# Minibinder mutations against FabZ

The target is the 3-hydroxyacyl-[acyl-carrier-protein] dehydratase FabZ from unclassified Planctomycetota.

Target sequence: MTQSTRLEAPADRAAIEAAIPHREPFLLVDEVLEAQDERIVTRWTVPADADWFRGHYPGQPVTPGVLLCEHALQSGALLVSRALAGFDAGDGVPVVTKLEGARFRRMVLPGETVETEVKLVERLGPAWILRGVVRCGGKKAVDLSFVLSAAGAMGRVDR

Starting binder sequence: GEEDELLELLKDMKEFAKKVKKKLSKKKIKELAKGYKKNKEKEMEKVIKIILKVFEKSKDPKAQKFYKFLKKHRIKGFIDAFVDELLDLVEDDD

In silico complex, binder last:
Amino acid sequence: MTQSTRLEAPADRAAIEAAIPHREPFLLVDEVLEAQDERIVTRWTVPADADWFRGHYPGQPVTPGVLLCEHALQSGALLVSRALAGFDAGDGVPVVTKLEGARFRRMVLPGETVETEVKLVERLGPAWILRGVVRCGGKKAVDLSFVLSAAGAMGRVDR
Amino acid sequence: GEEDELLELLKDMKEFAKKVKKKLSKKKIKELAKGYKKNKEKEMEKVIKIILKVFEKSKDPKAQKFYKFLKKHRIKGFIDAFVDELLDLVEDDD
Repeated sequence: MTQSTRLEAPADRAAIEAAIPHREPFLLVDEVLEAQDERIVTRWTVPADADWFRGHYPGQPVTPGVLLCEHALQSGALLVSRALAGFDAGDGVPVVTKLEGARFRRMVLPGETVETEVKLVERLGPAWILRGVVRCGGKKAVDLSFVLSAAGAMGRVDR
Repeated sequence: GEEDELLELLKDMKEFAKKVKKKLSKKKIKELAKGYKKNKEKEMEKVIKIILKVFEKSKDPKAQKFYKFLKKHRIKGFIDAFVDELLDLVEDDD
């Protein structure tokens, strides 16, 4: 049985927007390359003309590490959306409750492309414990662990 | 809670992986990782046994917490992450 709203790979921005509520200027994922129950691979090309490069840093533009983390979080939200679409399309968007152990290994420059793998470590009640690796040119740029919780699952107990 | 315990172990994963690296050669770690990635279901217990031996007699409370966690739980995603960290430590990182 196929769910019409369930994210499948390959996915473009239109399919991504159907799965999560993020929009420009804060949609930081271009496509989904692979999607399974416990693993997703995404791609994002950092816009060379993004406004934040004017301030980060003047004369030496480099992608802020926290935005690479946000890219990984959105990739994790896409993974979680597949589970939610399979059970309750009305559950809303997963929210980040914890971010842990981010390591920034290399700079990502304007116009560069990252490929990101997010894997499920474990589900604990309403929480998805996830680990992400952001790669640029095949080398790790960022790795992190984080927790996404399904707001709809929490809201359902709060009659 | 359980969520916080798993996150704490994930945070400390590099420290634990470094201790495993001290007990195994780079070649053995690469062979272990290669075998595991070929067949995760068959190789997971072998990986867990090797890790458990490193920490079995440790008196460090964090290491004993990790040991007890691995004895009790078979969390595939955690073992995946641990193997990736081990491989990272031997390939390009210093």

All structures and outcomes here come from computer prediction, and none has been measured in an experiment.

## 1. L7K and L10Q

In the binder's first helix, Leu7 rests against the target's Lys98 and Val147, and Leu10 against its Val121. The double mutant is predicted to bind far worse than the starting design. It has no reliable modelled position on the target. Both mutations put polar groups against a partly hydrophobic strand surface, a likely cause, though their effects cannot be separated here.

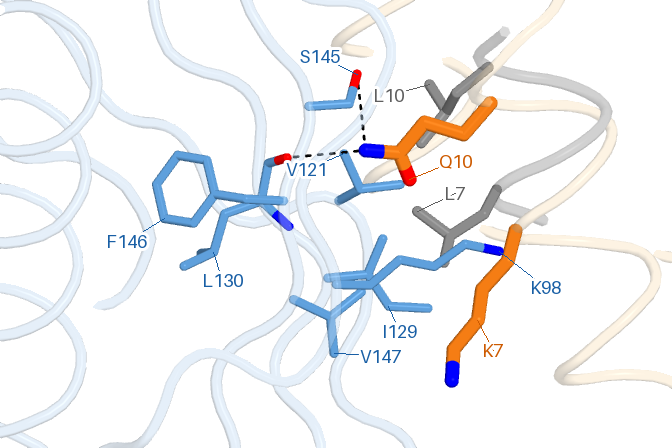
L7K and L10Q near target Lys98, Val121 and Val147, with old side chains in gray, new ones in orange and target residues in blue. Dashes in these pictures mark polar contacts in a single prediction; the text counts only contacts that most of the models share.

## 2. F78L

Binder Phe78, in helix 5, only grazes target Val121. Leucine here is predicted to boost binding, and the mutant becomes the current lead. Leu78 makes the same light contact, but binder Leu7 and Lys11 now reach target Glu100, the lysine through a salt bridge, while binder Asp88 loses its packing against target Lys140. The smaller side chain may let the helices settle differently.

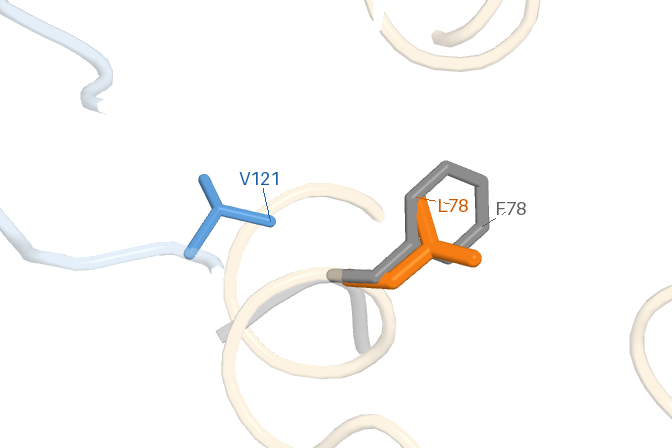
F78L beside target Val121.

## 3. L7K

Binder Leu7 now lies against target Lys98, Glu100 and Val147. On its own, L7K is predicted to diminish binding sharply, and no dependable complex emerges. Lysine probably sacrifices hydrophobic contact while bringing a positive charge close to target Lys98. This mutation could be enough to account for the first mutant's result.

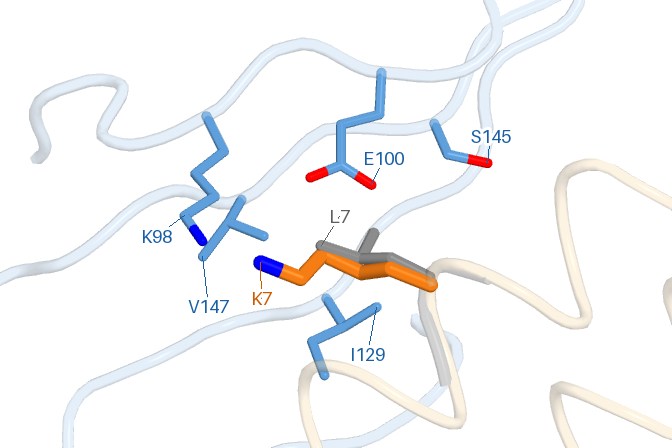
L7K with target Lys98, Glu100 and Val147.

## 4. L7S and D88W

This mutant replaces the same leucine along with binder Asp88, which forms a salt bridge from helix 5 to target Lys140. It is predicted to bind worse than the current lead. Ser7 hardly reaches the leucine's partners, while Trp88 spreads over target Arg103, Arg105, Lys140 and Asp143. Binder Asp92 gains a salt bridge to target Arg105, but binder Glu3 and Lys11 lose theirs to target Lys98 and Glu100. A looser first helix may outweigh the new contacts, although either mutation could be responsible.

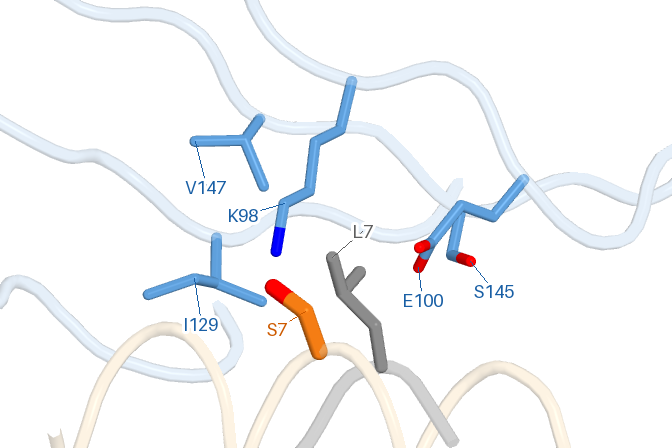
L7S with target Lys98, Glu100 and Val147.

## 5. E3N

Binder Glu3, in helix 1, lies along target Lys98, Ile129 and Val147 and pairs its charge with the lysine. The change to asparagine is predicted to diminish binding. Asn3 keeps only the Ile129 contact, and a new touch between binder Leu7 and target Ser145 does not compensate. The shorter, neutral side chain appears to lack both the reach and the charge this site favors.

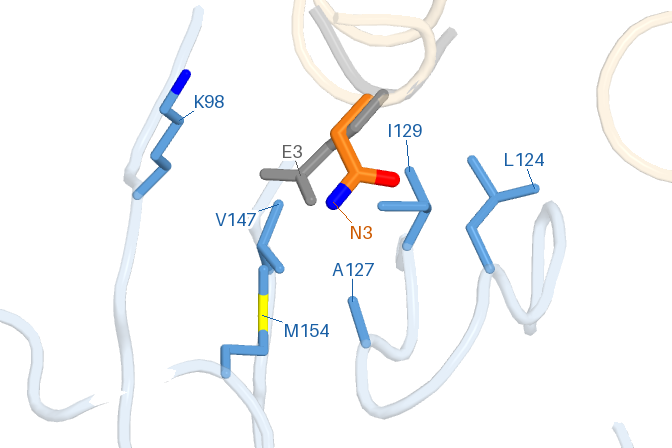
E3N among target Lys98, Ile129 and Val147.

## 6. D4L and L78R

Binder Asp4 also forms a salt bridge with target Lys98, and binder Leu78 brushes target Val121. Together the mutations are predicted to bind much worse, and the model cannot place the binder with confidence. Leucine removes a charge pair, and arginine puts a charge in a probably hydrophobic spot. Either could explain the result.

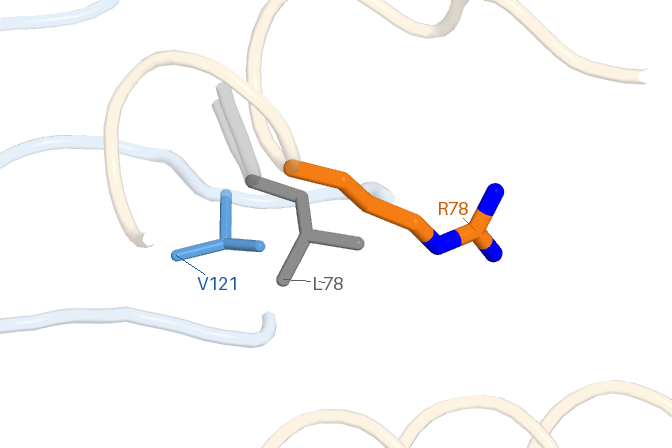
L78R beside target Val121.

## 7. G77V

Binder Gly77, in helix 5, sits in light contact with target Leu120 and Val121. Valine is predicted to diminish binding severely. No trustworthy bound structure results. Glycine lets a helix approach a strand closely, so a branched side chain probably has no room here.

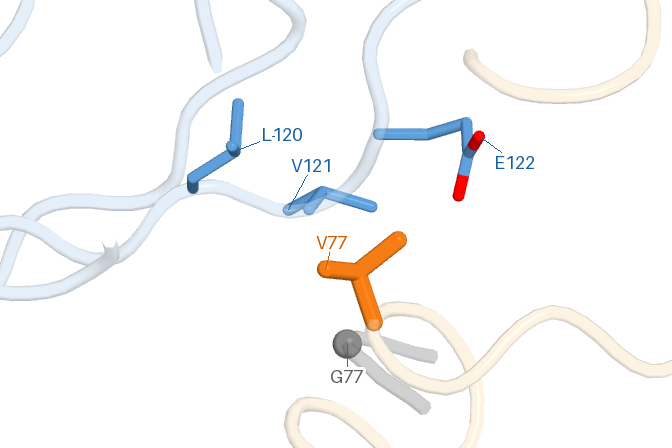
G77V facing target Leu120, Val121 and Glu122.

## 8. E85M

Binder Glu85, in helix 5, forms salt bridges with target Arg103 and Arg131 but also sits near the like charge of target Asp143. The mutant is predicted to bind better and takes over as the current lead. Met85 just skims target Lys140, and binder Asp84 no longer lies near target Glu117. Relief of these repulsions may be worth more than the lost bridges, which often contribute little when exposed to water.

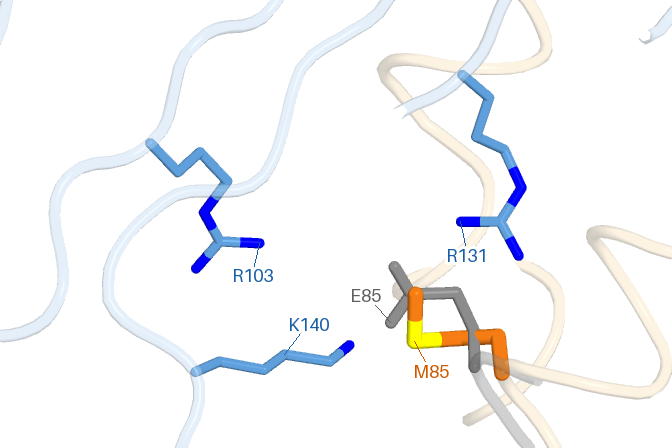
E85M with target Arg103, Arg131 and Lys140.

## 9. E3M

Binder Glu3 still contacts target Ile129 and Val147 and bridges to target Lys98. With methionine in its place, the design is predicted to bind worse. Met3 lies against target Leu124, Ile129 and Val147 but leaves Lys98. Both asparagine and methionine give up that lysine, which suggests that length and hydrophobic contact cannot replace the negative charge.

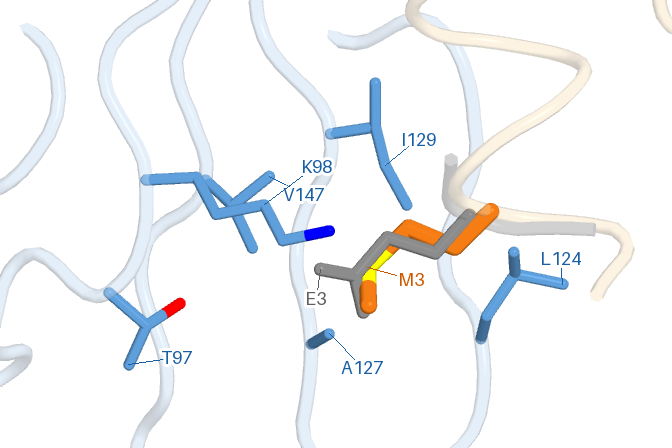
E3M among target Lys98, Leu124, Ile129 and Val147.

## 10. K21V

Binder Lys21 lies in helix 1 and makes no lasting contact with the target. K21V is predicted to diminish binding. Val21 is also clear of the target, yet binder Ala81 and Asp84 lose hold of target Arg131, and binder Lys11 loses its bridge to target Glu100. Binder Leu6 gains contact with target Ile129. Valine is a poor helix former, so a subtle change in the fold may be responsible.

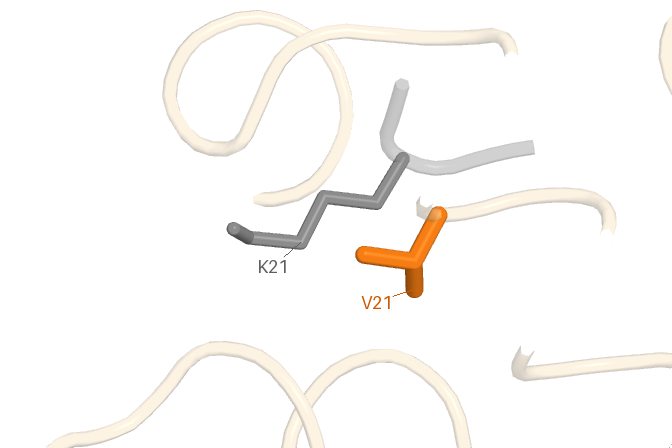
K21V, with no target residue near enough to draw.

## 11. E3W and I75L

Binder Glu3 engages target Lys98, Ile129 and Val147, while binder Ile75, in the loop before helix 5, rests on target Val121 and Glu122. This mutant is predicted to bind far worse. Its placement is too uncertain to read contacts from. Losing the charge at position 3 fits the earlier results, but tryptophan's bulk or the altered branching at position 75 could also contribute.

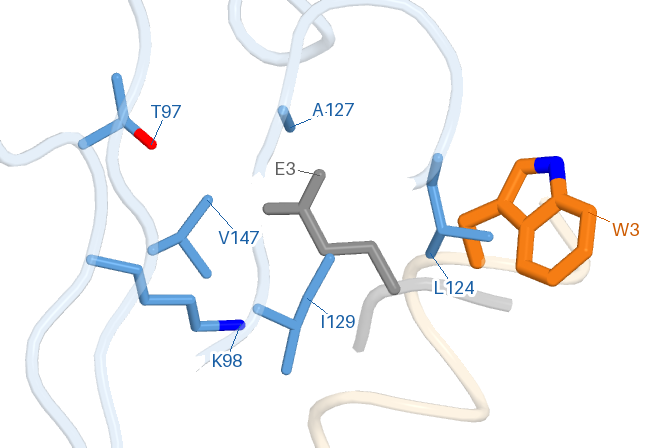
E3W among target Lys98, Leu124, Ile129 and Val147.

## 12. I50A

Binder Ile50 belongs to helix 3, away from the target. Trimming it to alanine is predicted to diminish binding. Ala50 makes no target contact either, but the links to target Glu100 and Arg131 that K21V lost disappear again, and binder Asp84 moves near target Glu117. The isoleucine may support the helical bundle that positions the interface.

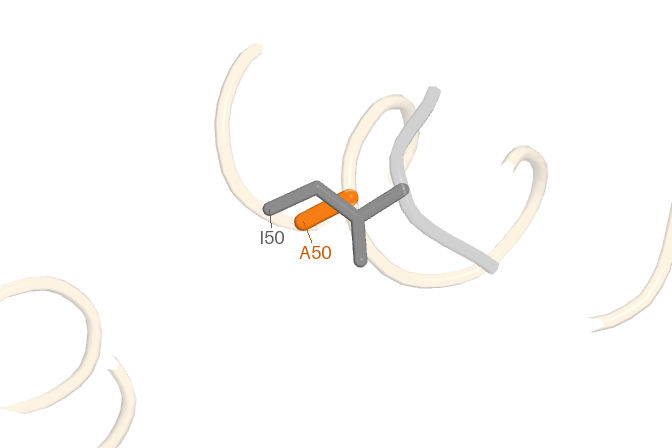
I50A, with no target residue in range.

## 13. K49D

Neighboring binder Lys49 likewise has no regular partner on the target. Reversing its charge leaves predicted binding about the same, and the current lead is kept. Asp49 also stays off the interface, so the position probably faces solvent.

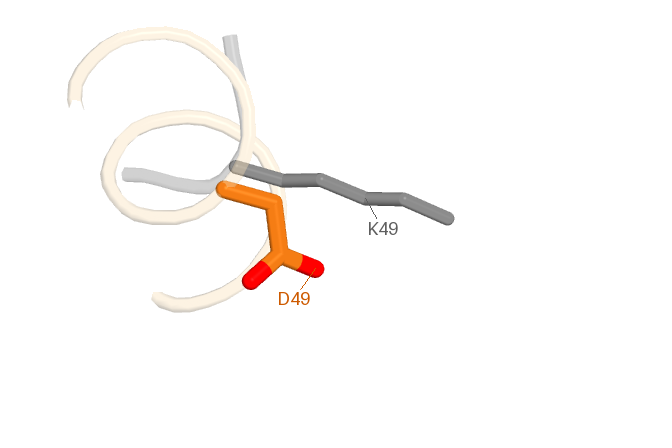
K49D, with no target residue close by.

## 14. G77I

This mutant returns to binder Gly77, which lightly contacts target Leu120 and Val121. Isoleucine is predicted to bind far worse. As with valine, the model finds no convincing way to seat the binder. Both results point to a lack of space, although only β-branched replacements have been tried.

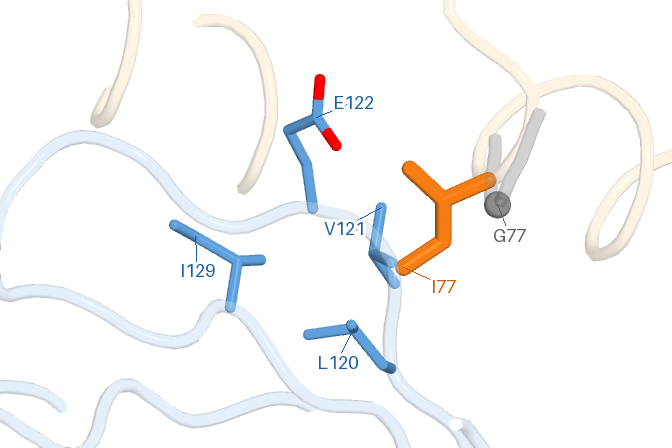
G77I, overlaid on the earlier design's pose, with target Leu120, Val121, Glu122 and Ile129.

## 15. E15D and Y36F

Neither binder Glu15, in helix 1, nor binder Tyr36, in helix 2, holds a contact with the target. The pair of mutations is predicted to boost binding, making this mutant the current lead. Both new residues also stay off the target, so the contacts do not explain the gain, and neither mutation can be credited alone.

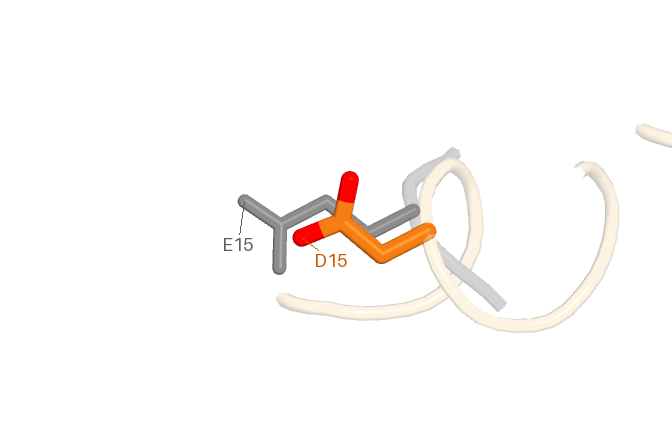
E15D, with no target residue near enough to show.

## 16. Q64R

Binder Gln64 sits in helix 4, outside the interface. Predicted binding is essentially unchanged with arginine, and the mutation is not carried forward. Arg64 finds no target partner. Binder Leu6 gains contact with target Glu122 and binder Glu3 loses its packing against target Lys98, shifts that appear to matter little overall.

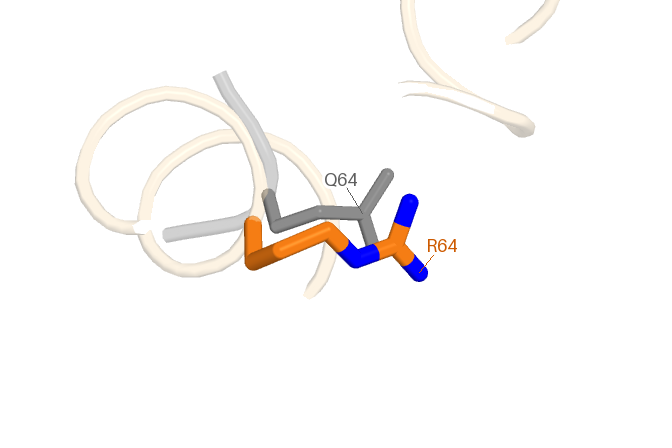
Q64R, with no target residue in its vicinity.

## 17. L6W

Binder Leu6, in helix 1, loosely contacts target Val121, Glu122, Leu124 and Ile129. Tryptophan is predicted to diminish binding greatly. Trp6 presses more fully against the same residues, but binder Ile75 comes away from target Val121 and Glu122, and binder Glu3 loses its bridge to target Lys98. The large ring probably displaces its neighbors, at a cost that a new bridge from binder Asp92 to target Arg105 does not repay.

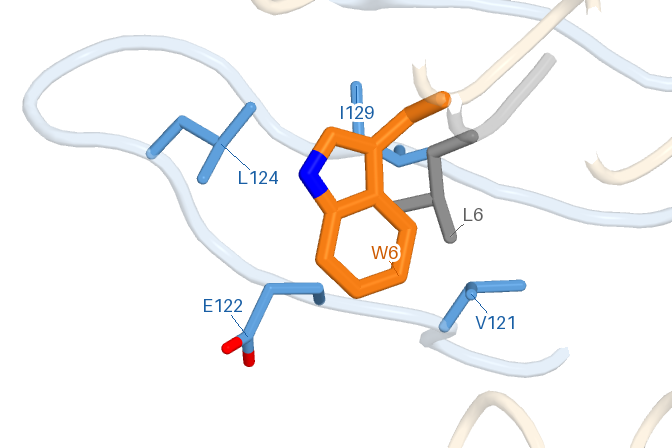
L6W against target Val121, Glu122, Leu124 and Ile129.

## The final design and what the predictions favor

The best design is mutant 15, which carries F78L, E85M, E15D and Y36F. It has a confidently modelled interface and is predicted to bind far better than the starting design.

Final binder sequence: GEEDELLELLKDMKDFAKKVKKKLSKKKIKELAKGFKKNKEKEMEKVIKIILKVFEKSKDPKAQKFYKFLKKHRIKGLIDAFVDMLLDLVEDDD

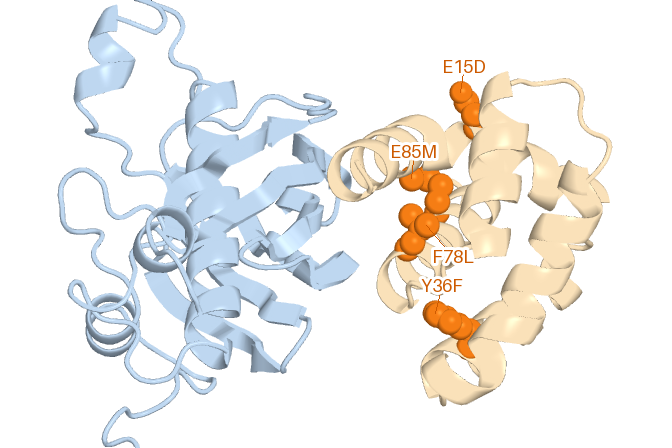
The final complex, with the target in pale blue, the binder in pale orange and side chains that differ from the start as orange spheres.

The predictions favor a first helix that combines negative charge with moderately sized hydrophobic side chains. Binder Glu3 and Asp4 pair with target Lys98, binder Leu7 covers target Lys98, Glu100 and Val147, and binder Leu10 and Ile75 meet target Val121. The evidence is clearest for Glu3 and Leu7, as the others were changed only in pairs.

In helix 5, the models prefer glycine at 77, leucine over phenylalanine at 78, and methionine over glutamate at 85. In the final model, binder Asp80 and Asp84 bridge to target Lys119 and Arg131, binder Asp88 to target Lys140, and binder Lys76 to target Glu38, while binder Ala81 lies against target Arg131. These contacts have not been tested individually.

The predictions argue against neutral residues at binder position 3, tryptophan at 6, lysine at 7 and β-branched side chains at 77. Away from the interface, they tolerate the charge changes tried at 49 and 64 but favor keeping Lys21 and Ile50, which may help hold the binding helices in place.